# Changing a minibinder against Candida Ldg3p

The target is Ldg3p from Candida, possibly a single domain of it: MKFFTAAATALLFSAQALAGITQYTLSIEADDERVNGKGITFKHEGAGINYAFVSDSSAKFSYDDESKHLFYPINSQISYNLGTEGDIVQFSVTTPSSVEIGDDGALKFEGSDELFAAVSINDPYHYSDKDFAIIVKGKNHAIPIKLVAKKA

The starting binder: GSPSPAEEARIRRVLYRSAPAFRRRFPNFRSMSDDELVNYLYQLVRSEFKQMGIPVTAEGAERYFREVQ

Backbone model:
Amino acid sequence: MKFFTAAATALLFSAQALAGITQYTLSIEADDERVNGKGITFKHEGAGINYAFVSDSSAKFSYDDESKHLFYPINSQISYNLGTEGDIVQFSVTTPSSVEIGDDGALKFEGSDELFAAVSINDPYHYSDKDFAIIVKGKNHAIPIKLVAKKA
Amino acid sequence: GSPSPAEEARIRRVLYRSAPAFRRRFPNFRSMSDDELVNYLYQLVRSEFKQMGIPVTAEGAERYFREVQ
């Protein structure tokens, strides 16, 4: 039985207002109008696993500029951390990847601003049959994108 | 709603059985004791099932963690 991924909810903990934690939405810069100006959300793909997807609006993420981690807090114990599974960008309970956000909001994922939006990536719940997932490796028909973080 | 104490106990038994596979999938949890990990997984199940709009049951937890293996 497949579980539906609920749209990312704005479950904002007051702890994100503590010093060193800034909240951001993410927007896409791309030449392709299907994704340019769109936001980033995540969808359920397994136990504690959510793949990142293009969406009309962005979830609100938390950033710790000391650790360089971008994450989505659920409660005091659980956060979904930005990272990858293979080439697929995810917000999951796994080890976070390093993310840098420049003064202009330009986002670098493990030192690179080069990301891609793609369909048909064979994700477990098959959301990518219709929706663009975010991946770190250029493949045929993948759309080159950059992410811009905007203070929320 | 919250599961009854009896259902919570059944869920936690599923989680104790699932903990080794979860720890293999997510090495960042290897330092947790079984009790700490099961408490974490219980909160994860409650949170994710609530978001999905499904009842928090042992049967559901069993299917949920089948995907990890």

All structures and changes in binding described here are computed predictions, not measurements.

The first variant makes the change Ser47→Val in the binder's second helix, where serine only grazes the target's Ile74. With Ser47→Val, the design is likely a better binder than the start. Valine settles against Ile74, although the binder's Glu67 loses contact with target Tyr125. A branched, nonpolar side chain probably suits the greasy isoleucine better than a small hydroxyl does. This becomes the best design so far.

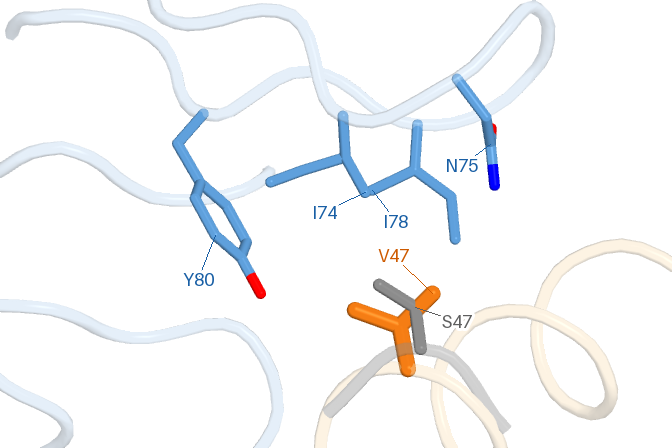
Ser47→Val, with the old side chain in gray, the new one in orange, and target Ile74, Asn75, Ile78 and Tyr80 in blue. The close-ups each come from a single predicted structure, whose polar contacts are dashed; the text counts only contacts that most of the models share.

Next comes Leu15→Ala/Met52→Arg. Leu15, in the first helix, has no lasting contact with the target, while Met52, in the second, rests against target His44. In this variant, the predicted interaction is strengthened. Ala15 stays out of the interface, and Arg52 keeps the His44 contact while adding a hydrogen bond to it. Binder Phe22, Tyr40 and Glu48 also gain contacts with target Ala47, Val93 and Tyr80, respectively. The hydrogen bond may help, but neither change can be credited alone. Both carry forward.

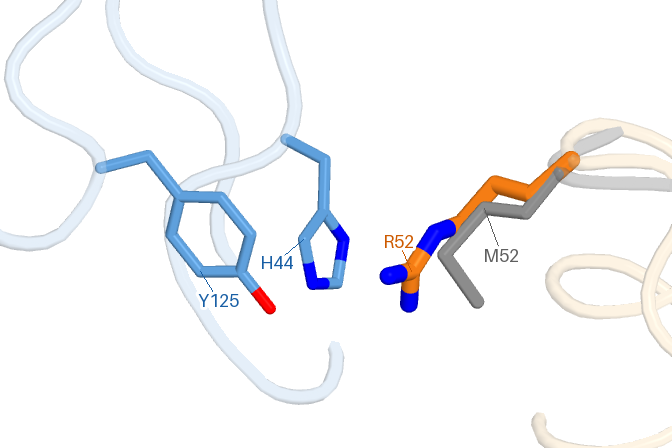
Met52→Arg near target His44 and Tyr125, with the old binder laid onto the new pose.

Lys50→Glu reverses a charge at a second-helix position with no persistent target contact. Given this change, the binder will likely bind no differently from the best design so far. Glu50 also stays clear of the target, which probably explains the tolerance, although binder Glu48 and Glu67 lose some contacts. Lys50 stays.

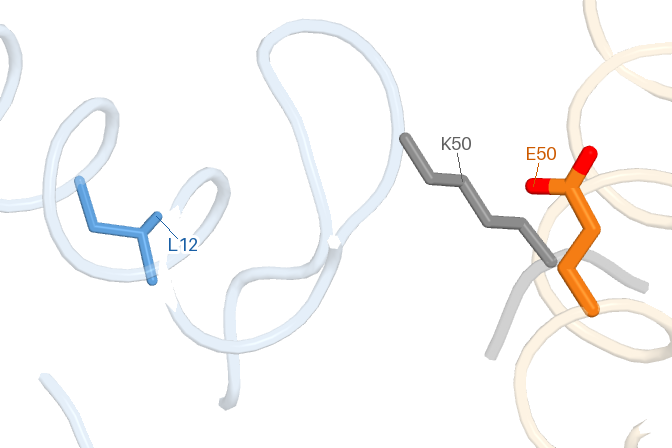
Lys50→Glu, shown with target Leu12.

Asn28→Gln lengthens a residue in the loop after the binder's first helix. The asparagine hydrogen-bonds to the backbone of target Val93 and Thr95 and leans on Thr94. The change is expected to leave binding as is. Glutamine keeps the Val93 bond and the Thr94 contact, suggesting that the bond to Thr95 is dispensable. The change is not kept.

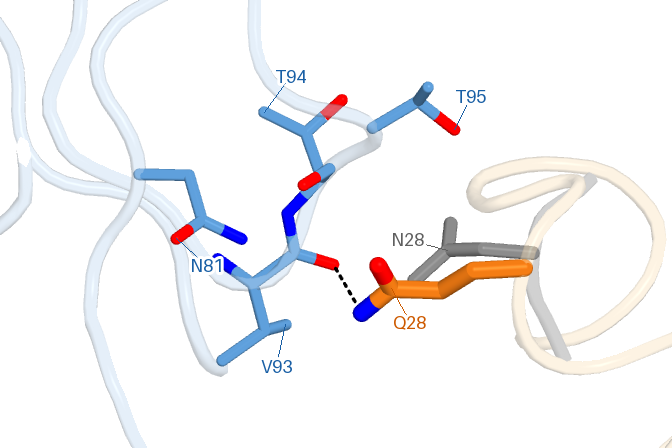
Asn28→Gln beside target Asn81, Val93, Thr94 and Thr95.

Asn28→Gln/Gln51→Ala pairs that loop change with a shorter side chain in the second helix, where Gln51 brushes target Ile74 and Tyr80. This variant is predicted to show binding on par with the best design so far. Gln28 holds only its bond to the backbone of target Val93, and Ala51 makes no lasting contact. The lost contacts seem to contribute little. Neither change is adopted.

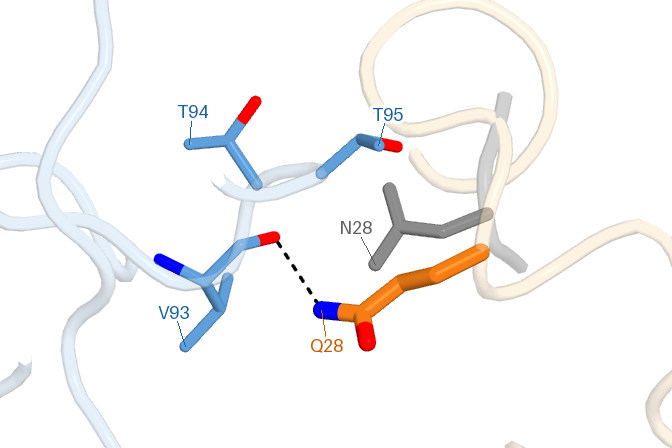
Asn28→Gln in the paired variant, with target Val93, Thr94 and Thr95.

Glu67→Tyr alters the third helix. In the best design so far, Glu67 hydrogen-bonds to target His44, Tyr125 and the backbone of Ala47, and lies against Gly46 and Tyr125. With tyrosine here, the design is likely a far poorer binder. The new ring touches Tyr125 but makes none of those hydrogen bonds, so bulk is apparently no substitute for a well-placed carboxylate. Glu67 stays.

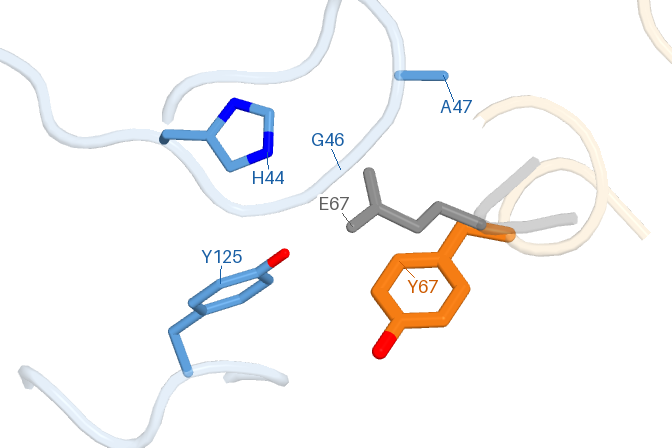
Glu67→Tyr among target His44, Gly46, Ala47 and Tyr125.

Arg25→Glu replaces a first-helix residue that forms a salt bridge with target Glu85. In this variant, the modelled interaction is greatly weakened. Glu25 puts a negative charge close to that of Glu85, probably turning an attraction into a repulsion. The binder keeps its arginine.

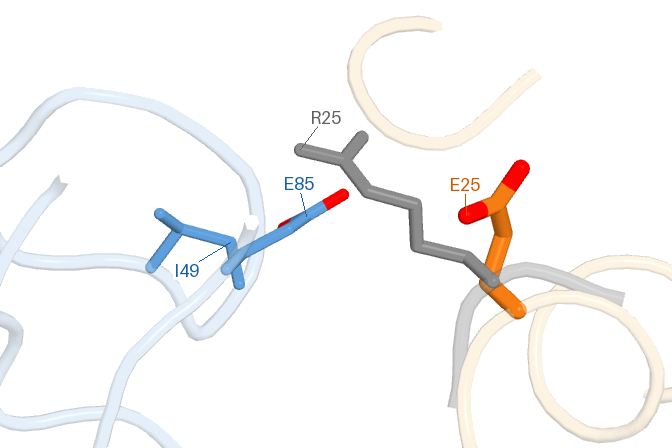
Arg25→Glu next to target Ile49 and Glu85.

Gln51→Ile puts a nonpolar side chain where glutamine skims target Ile74 and Tyr80. If the binder is given this change, it will likely bind about as well as the best design so far. Ile51 sits against Ile74, and binder Asn28 gains a hydrogen bond to target Thr95, but binder Glu48 and Glu67 lose their bonds to the target backbone. The gains and losses may cancel, and Gln51 remains.

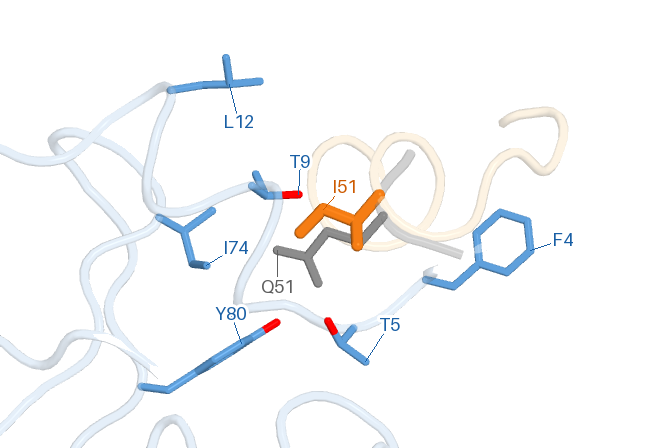
Gln51→Ile with target residues including Leu12, Ile74 and Tyr80.

Asn28→Ser/Glu48→Lys changes both the loop and the second helix. Asn28 contacts the target from Val93 to Thr95, while Glu48 lies against target Tyr80 and hydrogen-bonds to it and to the backbone of target Gly48. The pair is expected to weaken binding sharply. The binder can no longer be placed reliably on the target, so its new contacts are unknown. The charge reversal is a plausible cause, but this variant cannot separate the changes. Both are dropped.

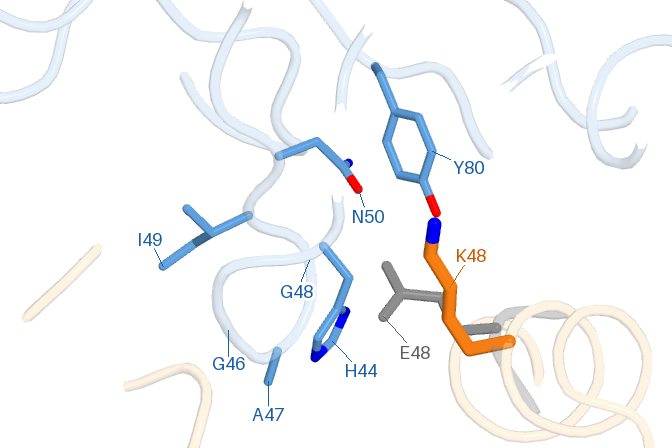
Glu48→Lys near target His44, Gly48 and Tyr80, with the variant laid onto the earlier design's pose.

Lys50→Glu/Arg52→Met combines the charge swap away from the interface with a return to methionine, where Arg52 touches and hydrogen-bonds to target His44. This variant will presumably bind on par with the best design so far. Neither new residue keeps contact with the target, and binder Glu48 no longer rests on target Tyr80. Arg52's hydrogen bond thus looks dispensable, which cautions against crediting it for the earlier gain. Neither change is kept.

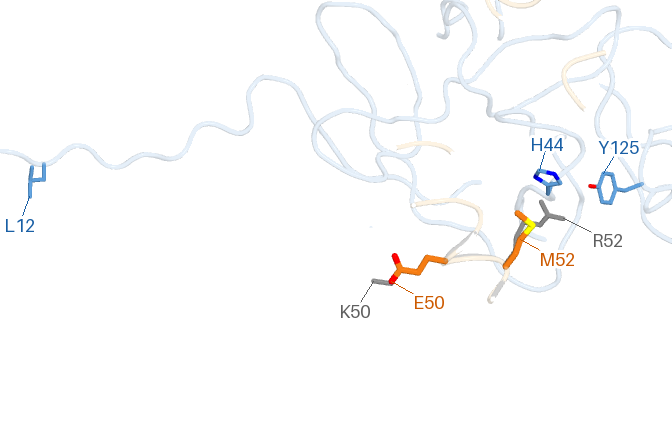
Lys50→Glu/Arg52→Met with target Leu12, His44 and Tyr125.

Leu44→Phe enlarges a second-helix residue that nestles against target Gly48 and Ile78. The result is likely a much poorer binder than the best design so far. Phenylalanine keeps those contacts and also reaches target Ala47, Tyr80 and Val93, while binder Glu48 loses its bond to target Gly48. That bond also disappears in variants with no predicted penalty, so the contacts alone do not explain the drop. The ring may simply crowd the site. Leu44 stays.

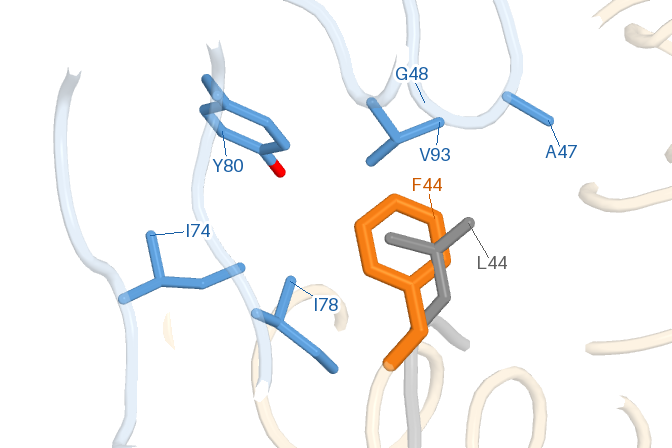
Leu44→Phe among target Ala47, Gly48, Ile74, Ile78, Tyr80 and Val93.

Phe26→Trp puts a larger ring in the binder's loop, where phenylalanine lies against target Ile49, Val93 and Thr94. In this variant, the computed interaction is much weaker. Tryptophan retains Ile49 and Thr94 but loses Val93, and binder Glu48 and Tyr64 no longer sit snugly against target Tyr80 and His44, respectively. The bigger ring probably fits poorly and disturbs other parts of the interface. It is not kept.

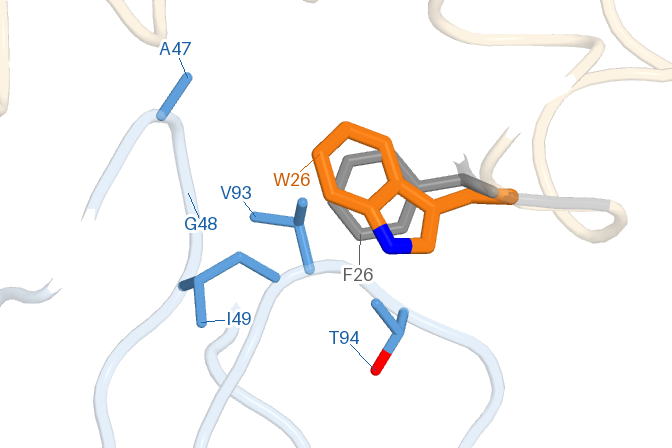
Phe26→Trp beside target Ala47, Gly48, Ile49, Val93 and Thr94.

Glu48→Arg replaces the glutamate that hydrogen-bonds to target Tyr80 and the Gly48 backbone, this time with no accompanying change. Given arginine here, the binder will likely bind far worse. No dependable bound arrangement emerges. Together with the lysine variant, this suggests that the site needs a hydrogen-bond acceptor and cannot accommodate a long, positive side chain. Glu48 stays.

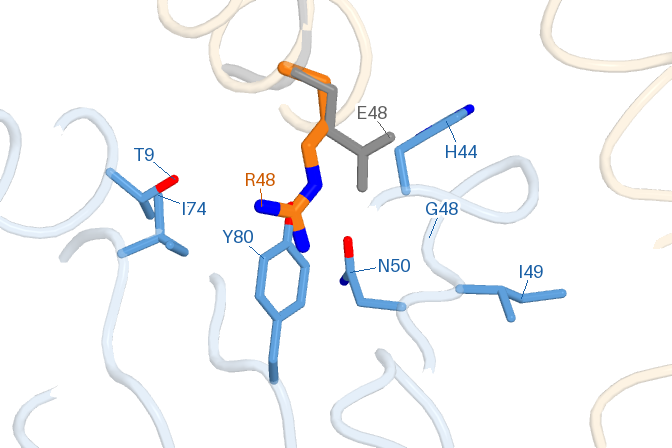
Glu48→Arg near target His44, Gly48 and Tyr80, with the variant laid onto the earlier design's pose.

Gln51→Lys adds a positive charge where glutamine lightly meets target Ile74 and Tyr80. The change is expected to weaken binding severely. The binder's placement becomes too uncertain for contacts to explain why. Since alanine and isoleucine are tolerated here, the trouble is probably the charge beside a largely nonpolar patch rather than the loss of glutamine. The change is set aside.

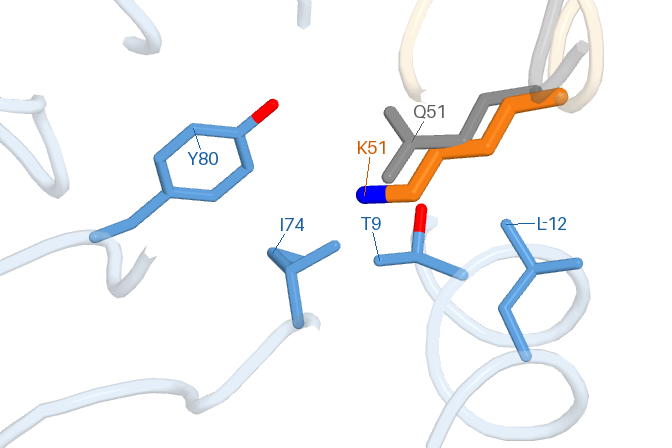
Gln51→Lys near target Thr9, Leu12, Ile74 and Tyr80, with the variant laid onto the earlier design's pose.

Glu67→Asp keeps the charge but shortens the side chain that reaches target His44, Gly46, Ala47 and Tyr125. This variant is predicted to show far weaker binding than the best design so far. Aspartate still touches Gly46 and bonds to Tyr125, but the bonds to His44 and Ala47 vanish, as does binder Glu48's bond to target Gly48. Taken with the tyrosine result, this implies that both the carboxylate and its reach matter. Glu67 is retained.

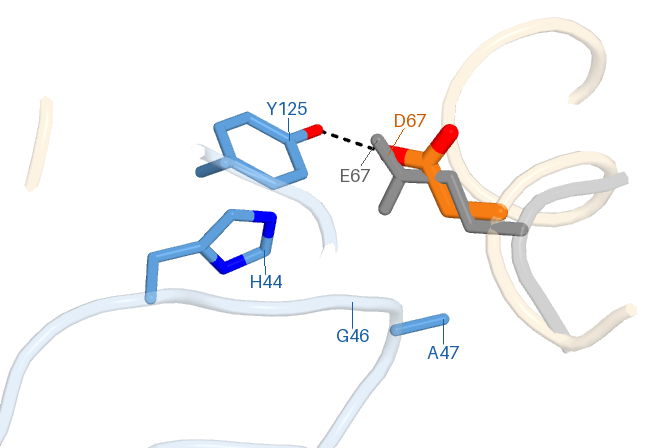
Glu67→Asp among target His44, Gly46, Ala47 and Tyr125.

Val68→Leu extends a third-helix residue that only just reaches target Ala47. With leucine here, the design is likely a better binder than the best design so far. Leu68 rests against Ala47, and binder Arg52 gains a hydrogen bond to target Tyr125, although binder Phe22, Tyr40 and Leu44 give up some contact. The longer side chain probably closes a gap beside the small alanine. This variant becomes the best design so far.

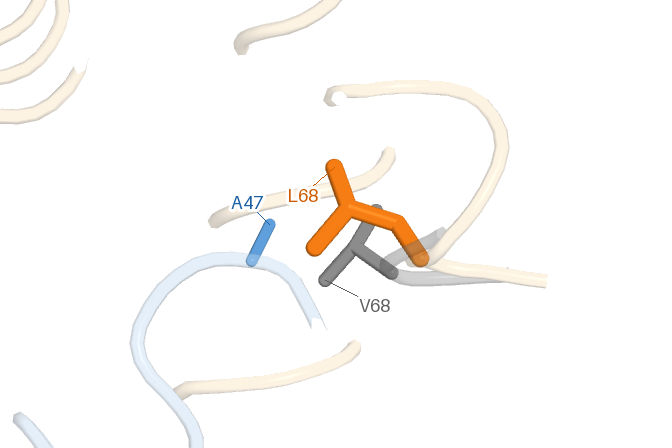
Val68→Leu beside target Ala47.

Arg52→Ser shortens a residue that now leans on target His44 and hydrogen-bonds to both His44 and Tyr125. In this variant, the predicted interaction is preserved. Serine gives up those contacts and merely grazes target Phe4, while binder Glu48 loses its bond to target Gly48. As with methionine, the arginine's bonds appear to add little, perhaps because water can replace them. The change is not adopted.

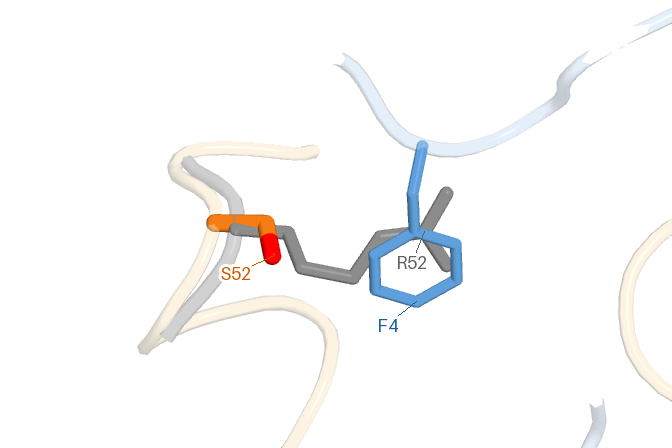
Arg52→Ser with target Phe4, the old binder laid onto the new pose.

Phe26→Val/Tyr40→Ser removes two aromatic rings. Phe26 lies against target Ile49, Val93 and Thr94, and Tyr40, in the second helix, against target Gln77 and Ile78. The pair is expected to weaken binding greatly. Val26 scarcely reaches Val93, while Ser40 touches Ile78 and hydrogen-bonds to target Asn75. The binder shifts, bringing its Phe29 and Glu36 against target Ile78 and Gln77 while losing other contacts. Lost nonpolar surface is a likely cause, though neither change is isolated. Both are dropped.

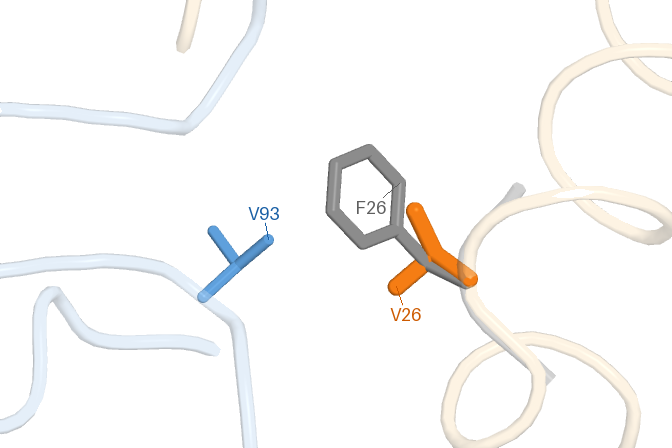
Phe26→Val near target Val93, with the old binder laid onto the new pose.

The best design overall carries Leu15→Ala/Ser47→Val/Met52→Arg/Val68→Leu. It is predicted to bind far better than the start, with a confidently modelled interface.

Its sequence: GSPSPAEEARIRRVAYRSAPAFRRRFPNFRSMSDDELVNYLYQLVRVEFKQRGIPVTAEGAERYFRELQ

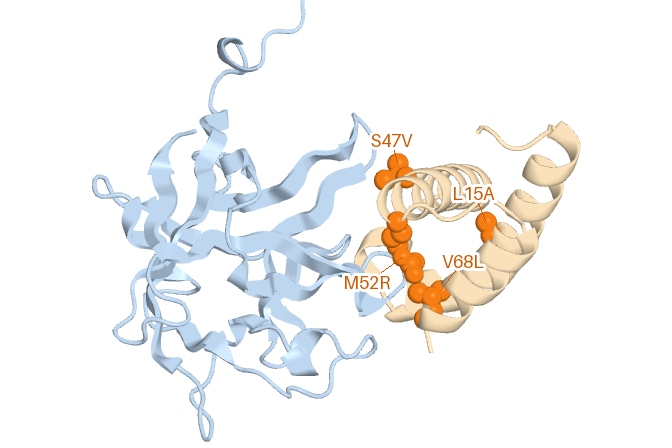
The final complex, with the target in pale blue, the binder in pale orange and the side chains that differ from the start as orange spheres.

For this target, the predictions favor a few precisely placed charges. Binder position 25 needs a positive side chain facing target Glu85. Position 48 suits glutamate, which bonds to target Tyr80 and the Gly48 backbone. Position 67 needs glutamate's full length to reach target His44, Tyr125 and the Ala47 backbone.

Around these, the predictions favor nonpolar side chains of fitting size: Phe26 against target Ile49, Val93 and Thr94, Leu44 against target Ile78, Val47 against target Ile74 and Leu68 against target Ala47. Binder Phe29 and Tyr40 also line the interface, though neither is tested alone. Binder positions 28, 50, 51 and 52 allow more freedom.

The things to avoid are reversing the charge at binder position 25 or 48, shortening Glu67 or trading it for a ring, placing lysine at 51, enlarging Phe26 or Leu44, and stripping the rings from 26 and 40 together. The single changes that improve predicted binding are modest ones, each turning a glancing touch into a close nonpolar contact.